# Redesigning a minibinder for TsaE

The target is TsaE from Clostridia, a protein that helps make the tRNA modification threonylcarbamoyladenosine. The site is a stretch of its surface where acidic side chains mingle with aromatic and aliphatic ones. The binder has 79 residues, arranged as a positively charged N-terminal loop and two helices.

Target sequence: MGTRSGIRKKTTKSAAQTVREGMKLAGELQPGDIVLLSGDLGAGKTHFTKGILKGLGAAEDAVSPSFTIVNEHRTGRVPLIHMDVYRLGDIDELYELGFEEYLTGEAVVVIEWADKFPELAELPGRVFSVDIRRRDDIDPDRREIRTRRPDGREDNKC

Starting binder: MPRVRRLRKRKPKSTEEGRREFRRDRLEAIRRMSKRFAELLKNLSPNMSIKRQIYYIQLMIWLLKRIIKLLEKIIKDLQ

Computed backbone of the complex, before any changes:
């Protein structure tokens, strides 16, 4: 039997519940951690990021950085760099924005639409991969959130 | 207030002017990543914890991979 990957699964039934899941993840985050968010349009990636930001104690709310590409939030206990790569034509544009500046080990970097660029999964350090899936076939408000932690630990036992 | 970053507007890549602008931006990115690599190498020490040494080396490798990809794109655009 090979090494088992630690994927946490959670179902949410409202935007508020998705925000709460982001707040729970914030309790596990350390400076330098990277969160790769994936999921379809309207799946709740920005709601999850709002939760992370709230859990870090930031004074401002998260809004989608669809036009800004990068929003830097420095009012919480750990800086959070919120990125949305949806509008980038290729990964080169991320480097042109100075992405390497955020790889200092001092901030949490949250990247929406991160599966668009597989290179992001190769980032060093603690990388959390969060996939938020709509289940409109069951309920239009239902989301399934799958989180892969950097050490493969599962929280769903019990 | 959050600090924001925006992409510069460039001419389309289908134009010679646009290709020059993208190439210039790629070279600038390579320069910045090279400086970051040099900083990591300068500070890398066997006196660091094992975890920290591994992190520095992994980040250095990641930066080199990105620099190589950008250089390959520059050559491809010139051909």
């Amino acid at each position: 039997m090979g090494t088992r990957s630690g994927i946490r699964k959670k179902t949410t039934k409202s935007a508020a519940q998705t925000v709460r899941e982001g707040m729970k993840l914030a309790g596990e985050l350390q400076p330098g951690d990277i969160v790769l968010l994936s999921g379809d349009l309207g799946a709740g990636k920005t709601h999850f990021t709002k939760g992370i930001l709230k859990g870090l104690g930031a004074a401002e709310d998260a809004v989608s950085p669809s036009f800004t590409i990068v929003n830097e939030h420095r009012t919480g206990r750990v800086p959070l760099i919120h990125m949305d790569v949806y509008r980038l034509g290729d990964i080169d544009e991320l480097y042109e924005l100075g992405f390497e500046e955020y790889l200092t080990g001092e901030a949490v970097v949250v990247i929406e639409w991160a599966d668009k660029f597989p290179e992001l999964a190769e980032l060093p350090g603690r990388v959390f991969s969060v996939d938020i899936r709509r289940r409109d076939d069951i309920d239009p408000d239902r989301r399934e959130i799958r989180t892969r932690r950097p050490d493969g630990r599962e929280d769903n036992k019990c | 207030m959050p600090r924001v970053r925006r992409l510069r507007k460039r001419k389309p890549k289908s134009t010679e002017e646009g290709r020059r602008e993208f190439r210039r931006d790629r070279l600038e990115a390579i320069r910045r990543m090279s400086k970051r690599f040099a900083e990591l190498l300068k500070n890398l020490s066997p006196n660091m914890s094992i975890k920290r040494q591994i992190y520095y080396i992994q980040l250095m490798i990641w930066l080199l991979k990105r620099i190589i990809k950008l250089l390959e794109k520059i050559i491809k655009d010139l051909q």

All structures and binding effects here are computed predictions, with no experimental measurements behind them.

At the start, the binder's loop runs along the target strand carrying V70 and E72. Helix 1 faces target Y95, E96 and E100, while helix 2 stretches from target P124 to D92. At each step, a script makes one or two replacements in the parent, the best design so far.

## Step 1: R66->Q

R66, in binder helix 2, lies against target Y95 and hydrogen bonds to it. With glutamine here, the modelled interaction gets stronger, and this design becomes the parent. Q66 keeps both contacts, while binder W62 gains a hydrogen bond to the backbone of target E119 and binder K69 a salt bridge to its side chain. The shorter, neutral residue may let its neighbours settle closer.

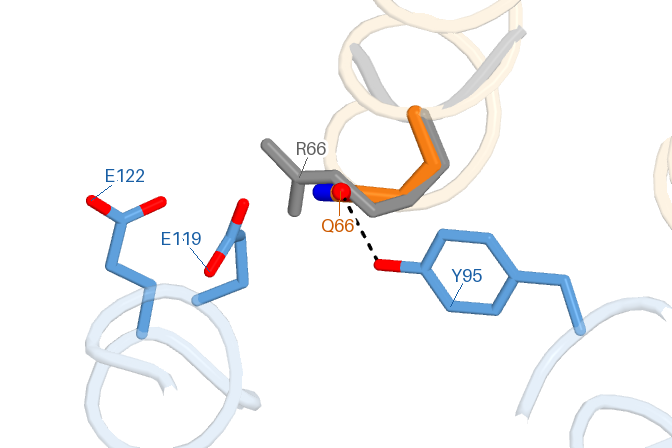
R66->Q near target Y95, E119 and E122, with the old side chain gray, the new one orange and target residues blue. The close-ups each come from a single predicted structure, whose polar contacts are dashed; the description keeps to bonds found in a majority of the models.

## Step 2: R5->Q + K51->V

In the binder's loop, R5 pairs its backbone with target V70, forms salt bridges with E72 and E101, and hydrogen bonds to Y102 and the L97 backbone. Binder K51, in helix 2, touches target E154. The pair is predicted to impair binding severely and is dropped. No reliable bound arrangement emerges. Losing arginine's charge and reach is a plausible cause, though neither replacement is tested alone.

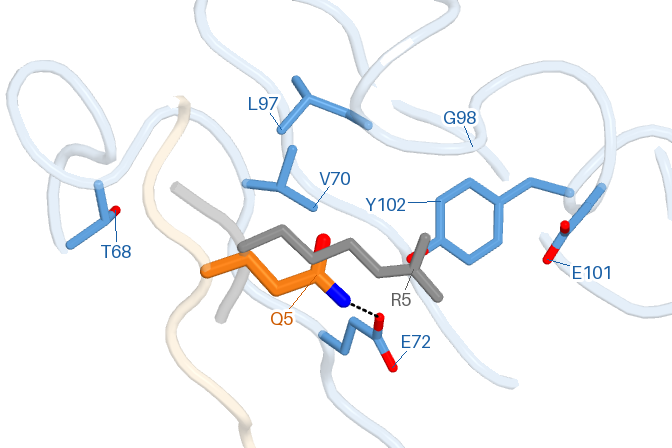
R5->Q among target V70, E72, L97, E101 and Y102.

## Step 3: R32->V + L70->K

Binder R32, in helix 1, forms a salt bridge with target E100 and hydrogen bonds to the backbone of Y95 and E96. Binder L70, in helix 2, rests against target D92 and Y95. Predicted binding is about the same, so the parent stays. The binder sits differently, with V32 against target Y95 and E96, and K70 pairing with target D92. These new contacts may offset the lost ones.

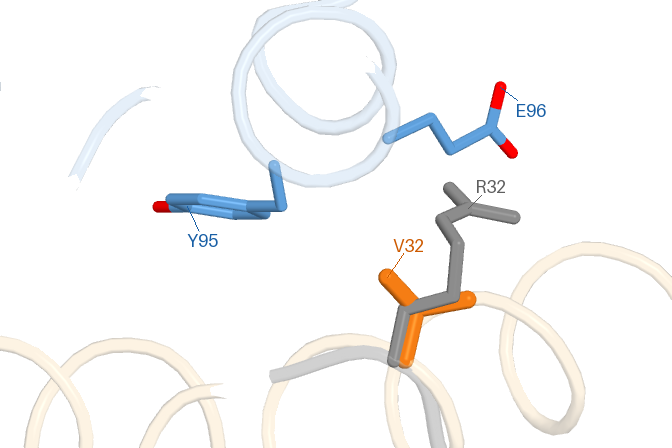
R32->V beside target Y95 and E96, with the old binder laid onto the new pose.

## Step 4: Y55->P + W62->F

In binder helix 2, Y55 covers target P124 and G125. Binder W62 nestles among target Y95, F99, L103 and E122 through P124, and bonds to the E119 backbone. These replacements are expected to hurt and are discarded. P55 has no lasting partner, and F62 loses target F99, E122 and the hydrogen bond. The smaller ring probably fills the patch less well, and proline may also disturb the helix.

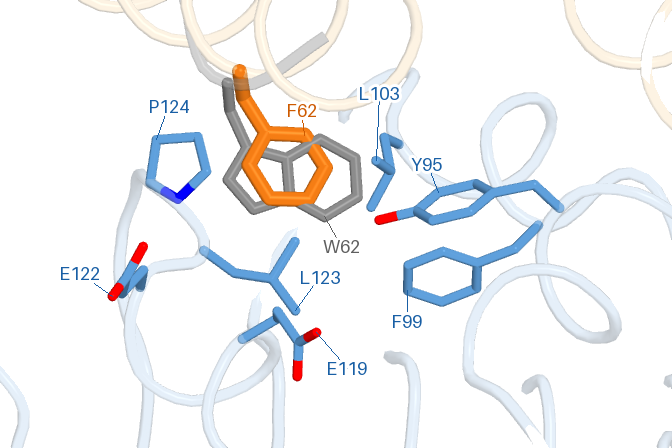
W62->F among target Y95, F99, L103, E119, L123 and P124.

## Step 5: D25->N + R52->M

Binder D25, in helix 1, sits against target E96, which shares its negative charge. R52, in binder helix 2, makes no consistent contact. The modelled interaction holds level, and the parent is retained. N25 swaps the repulsion for a hydrogen bond, while M52 stays unengaged. Binder W62 loses contact with target Y95, which might cancel any local benefit.

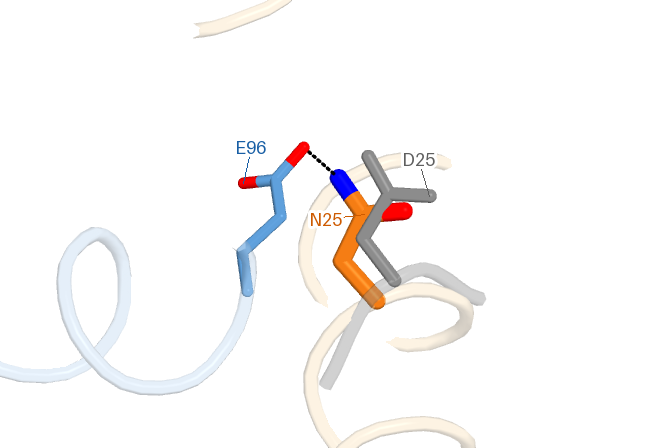
D25->N next to target E96.

## Step 6: L70->F

Binder L70 offers an aliphatic surface to target D92 and Y95. With phenylalanine, the modelled interaction gets weaker, so leucine remains. F70 touches the same residues, and the binder's loop even gains contacts, so the contacts do not explain the decline. A rigid ring may simply fit less comfortably here.

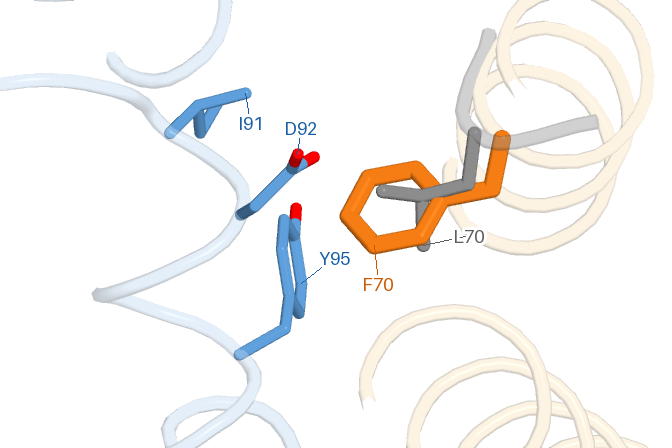
L70->F near target I91, D92 and Y95.

## Step 7: R3->G + K69->E

R3, in the binder's loop, holds target E72 through a backbone hydrogen bond and a salt bridge. Binder K69, in helix 2, pairs with target E119. Together the replacements are expected to hurt badly, and neither is kept. The binder can no longer be placed with confidence. Glycine may loosen the loop, and glutamate probably repels target E119, but their effects cannot be separated.

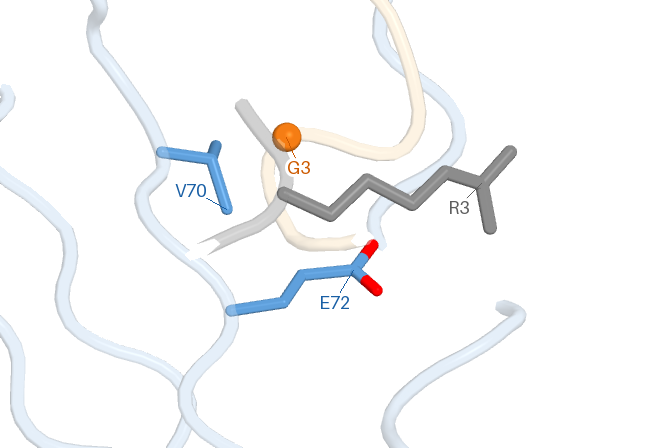
R3->G near target V70 and E72, with the variant laid onto the parent's pose.

## Step 8: L70->W

Tryptophan now takes the place of binder L70, beside target D92 and Y95. This is predicted to impair binding, and the parent stands. The pose is too uncertain for new contacts to be read. Together with step 6, the result suggests that bulky aromatics suit this position poorly.

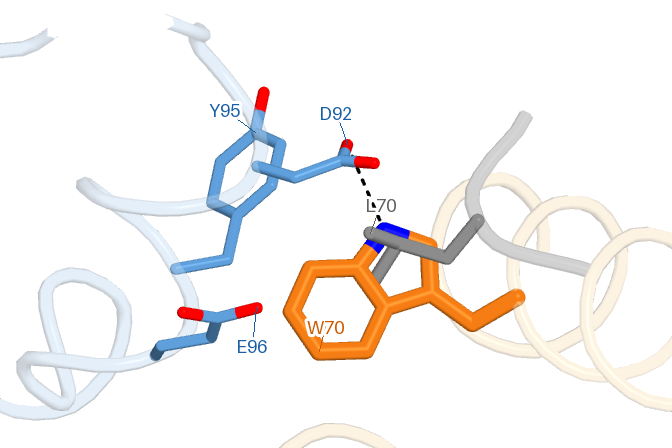
L70->W near target D92, Y95 and E96.

## Step 9: R10->K

From the binder's loop, R10 forms salt bridges with target E93 and E96. Lysine is predicted to improve binding and is carried forward. K10 keeps only the bridge to E96. Meanwhile, binder R26 comes against target D92, and binder D25 stops pressing on target E96. A small adjustment of helix 1 could be responsible, since the loop contacts alone suggest no gain.

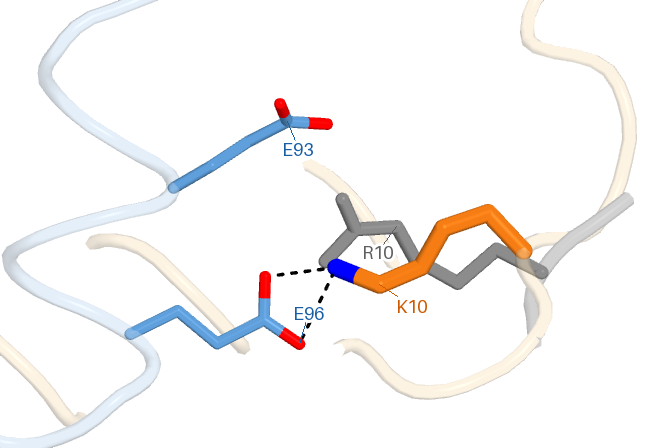
R10->K beside target E93 and E96.

## Step 10: K51->E

In the current parent, K51 of helix 2 touches D155 near the target's C terminus. Reversing its charge makes little predicted difference, so lysine stays. E51 has no stable partner, which suggests that this peripheral contact is dispensable.

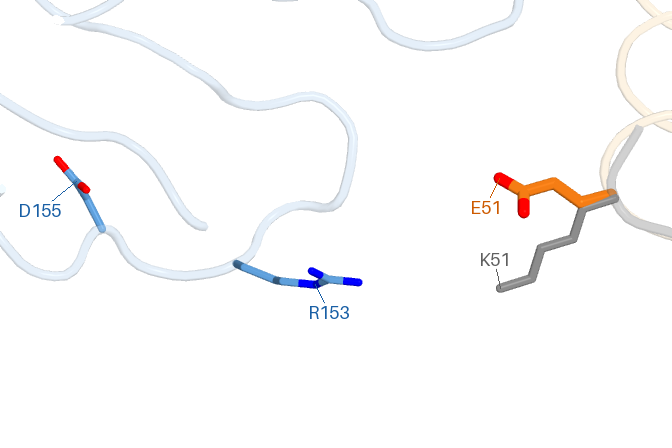
K51->E near target R153 and D155.

## Step 11: V4->P + A29->I

Binder V4, in the loop, touches target T68, and binder A29, in helix 1, touches target Y95. The modelled interaction gets stronger, making this the new parent. I29 spans target Y95 and E96, while P4 only grazes target Y102. Binder P2 and R3 lose contacts, but Y55 gains a hydrogen bond to the target's L103 backbone. Closer helix packing may outweigh a looser loop tip, though either replacement could be responsible.

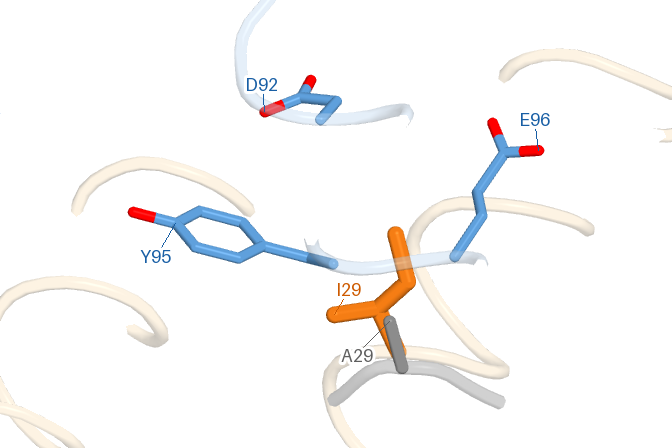
A29->I beside target D92, Y95 and E96.

## Step 12: L71->M

L71, in binder helix 2, has no persistent contact with the target. Methionine is expected neither to help nor to hurt, and is not adopted. It also stays out of the interface, which probably explains why this conservative swap matters so little.

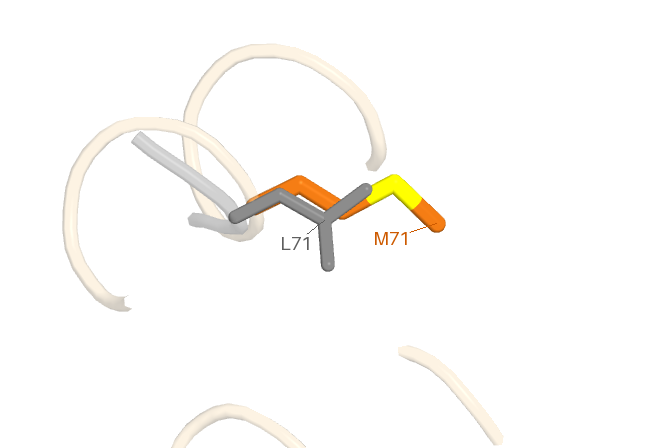
L71->M, with no target residue close enough to draw.

## Step 13: R6->K

R6, in the binder's loop, only brushes target L97. Computed binding is essentially unchanged, leaving the parent in place. K6 makes the same glancing contact and carries the same charge, so the target likely sees little difference.

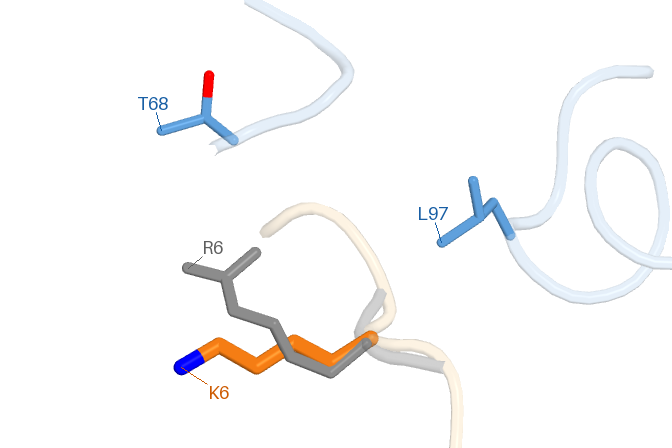
R6->K near target T68 and L97.

## Step 14: I29->T + L63->Y

Binder I29 lies across target Y95 and E96, while L63, in binder helix 2, meets target E100. The modelled interaction gets much weaker, and the pair is rejected. T29 retains only target Y95. Y63 adds a hydrogen bond to the target's E100 backbone, but binder M33 and Y55 lose contacts. A smaller, polar residue at 29, crowding at 63, or both could be at fault.

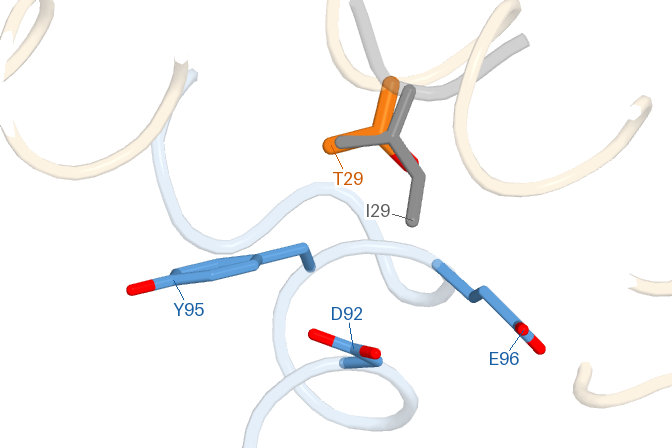
I29->T beside target D92, Y95 and E96.

## Step 15: M33->F + R36->L

In binder helix 1, M33 touches target Y95 and E100, and R36 hydrogen bonds to the target's L103 backbone. This pair is expected to help, and both join the parent. F33 keeps methionine's partners, and L36 settles against target E100. Binder R26 also gains a salt bridge to target D90. The aromatic ring and leucine may together make a better-fitting hydrophobic face, although their separate contributions are unknown.

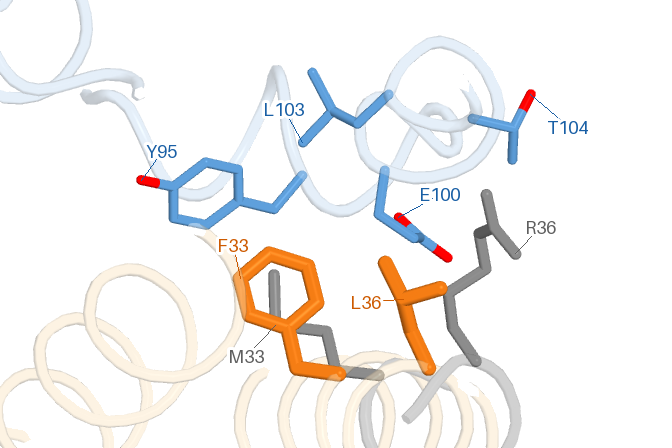
M33->F + R36->L near target Y95, E100, L103 and T104.

## Step 16: R6->K + K35->E

Binder R6 still skims target L97, and K35, in binder helix 1, has no regular partner. The predicted interaction stays much as it was, so neither replacement is kept. K6 remains marginal and E35 unengaged. An added negative charge seems tolerable away from the contact surface.

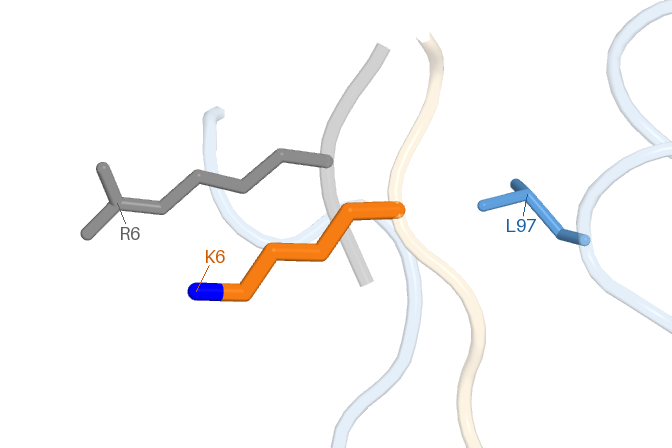
R6->K near target L97, with the old binder laid onto the new pose.

## Step 17: F33->K + Y55->T

Binder F33 rests against target Y95 and E100. Binder Y55 covers target P124 and G125 and bonds to the L103 backbone. The replacements are predicted to impair binding sharply, and the parent stays. K33 gains a salt bridge to target E100, but T55 makes only faint contacts, and binder R5 and R26 each lose a salt bridge. The new charge pairing apparently cannot make up for the missing aromatic surfaces.

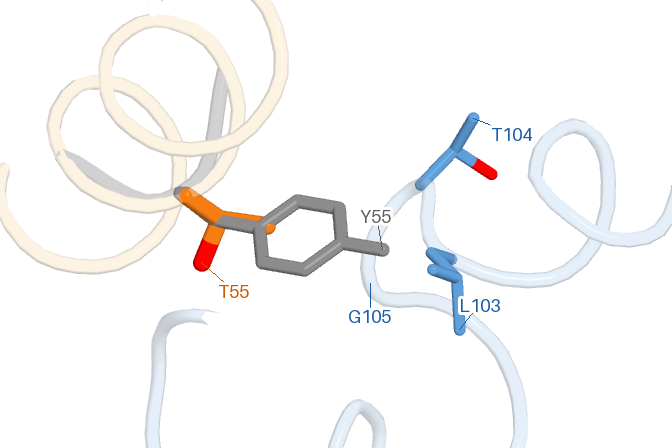
Y55->T near target L103, T104 and G105, with the old binder laid onto the new pose.

## Step 18: D25->Q + L70->R

Binder D25 remains near the like-charged target E96, and binder L70 now only grazes target D92. The modelled interaction becomes far weaker, so both replacements are dropped. Q25 scarcely reaches target E96, while R70 pairs with target D92 and touches Y95. Elsewhere, binder R5, I29 and Y55 lose contacts. Accommodating the large arginine may shift the binder, though glutamine could contribute too.

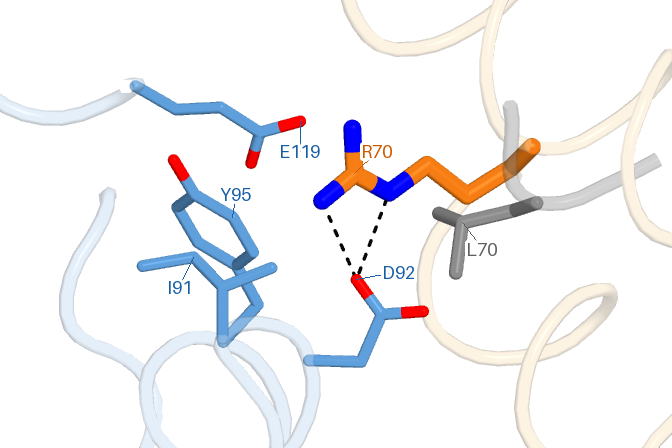
L70->R among target I91, D92, Y95 and E119.

## Step 19: Y55->W + L59->M

In binder helix 2, Y55 engages target P124, G125 and the L103 backbone, and L59 touches target L103 and P124. Predicted binding is comparable, and the parent is kept. W55 holds on to target P124 but loses G125 and the hydrogen bond, while M59 keeps leucine's partners. This patch appears to accept other large hydrophobic side chains.

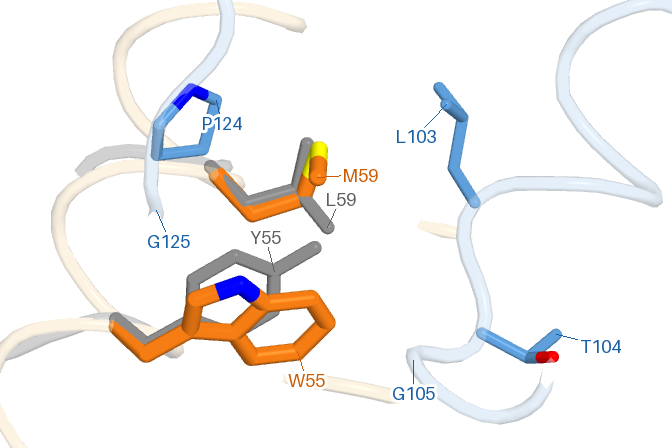
Y55->W + L59->M near target L103, P124 and G125.

## The final design

The best design overall comes from step 15, and its modelled interaction is far stronger than that of the starting binder. It carries V4->P + R10->K + A29->I + M33->F + R36->L + R66->Q.

Final binder: MPRPRRLRKKKPKSTEEGRREFRRDRLEIIRRFSKLFAELLKNLSPNMSIKRQIYYIQLMIWLLKQIIKLLEKIIKDLQ

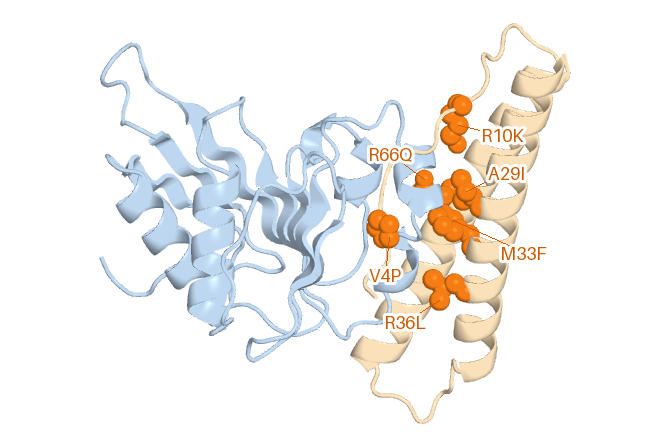
The final complex, with the target pale blue, the binder pale orange and side chains that differ from the start as orange spheres.

## What TsaE wants from a binder

The predictions favor a hydrophobic centre spread over both helices. Binder I29, F33 and L36 cover the region around target Y95 and E100. Binder W62 reaches target Y95, F99 and L123 and adds a backbone hydrogen bond, while an aromatic at 55 and a hydrophobic residue at 59 meet target P124. At binder position 66, neutral glutamine is preferred to arginine.

Around that centre, the models favor positive side chains facing the target's acids. Binder R5 pairs with target E101, K10 with E96, R26 with D90, D92 and E96, R32 with E100, K69 with E119, and K73 with D92. Binder positions 6, 35, 51, 52 and 71 tolerate the replacements tried.

The predictions argue against aromatic rings at binder position 70. With less certainty, because the evidence comes from paired replacements, they also argue against removing the positive charges at 3, 5 and 69, or giving up hydrophobic bulk at 29, 33, 55 and 62. Even on this acidic surface, a new salt bridge can accompany weaker predicted binding, so each is best judged alongside the contacts lost elsewhere.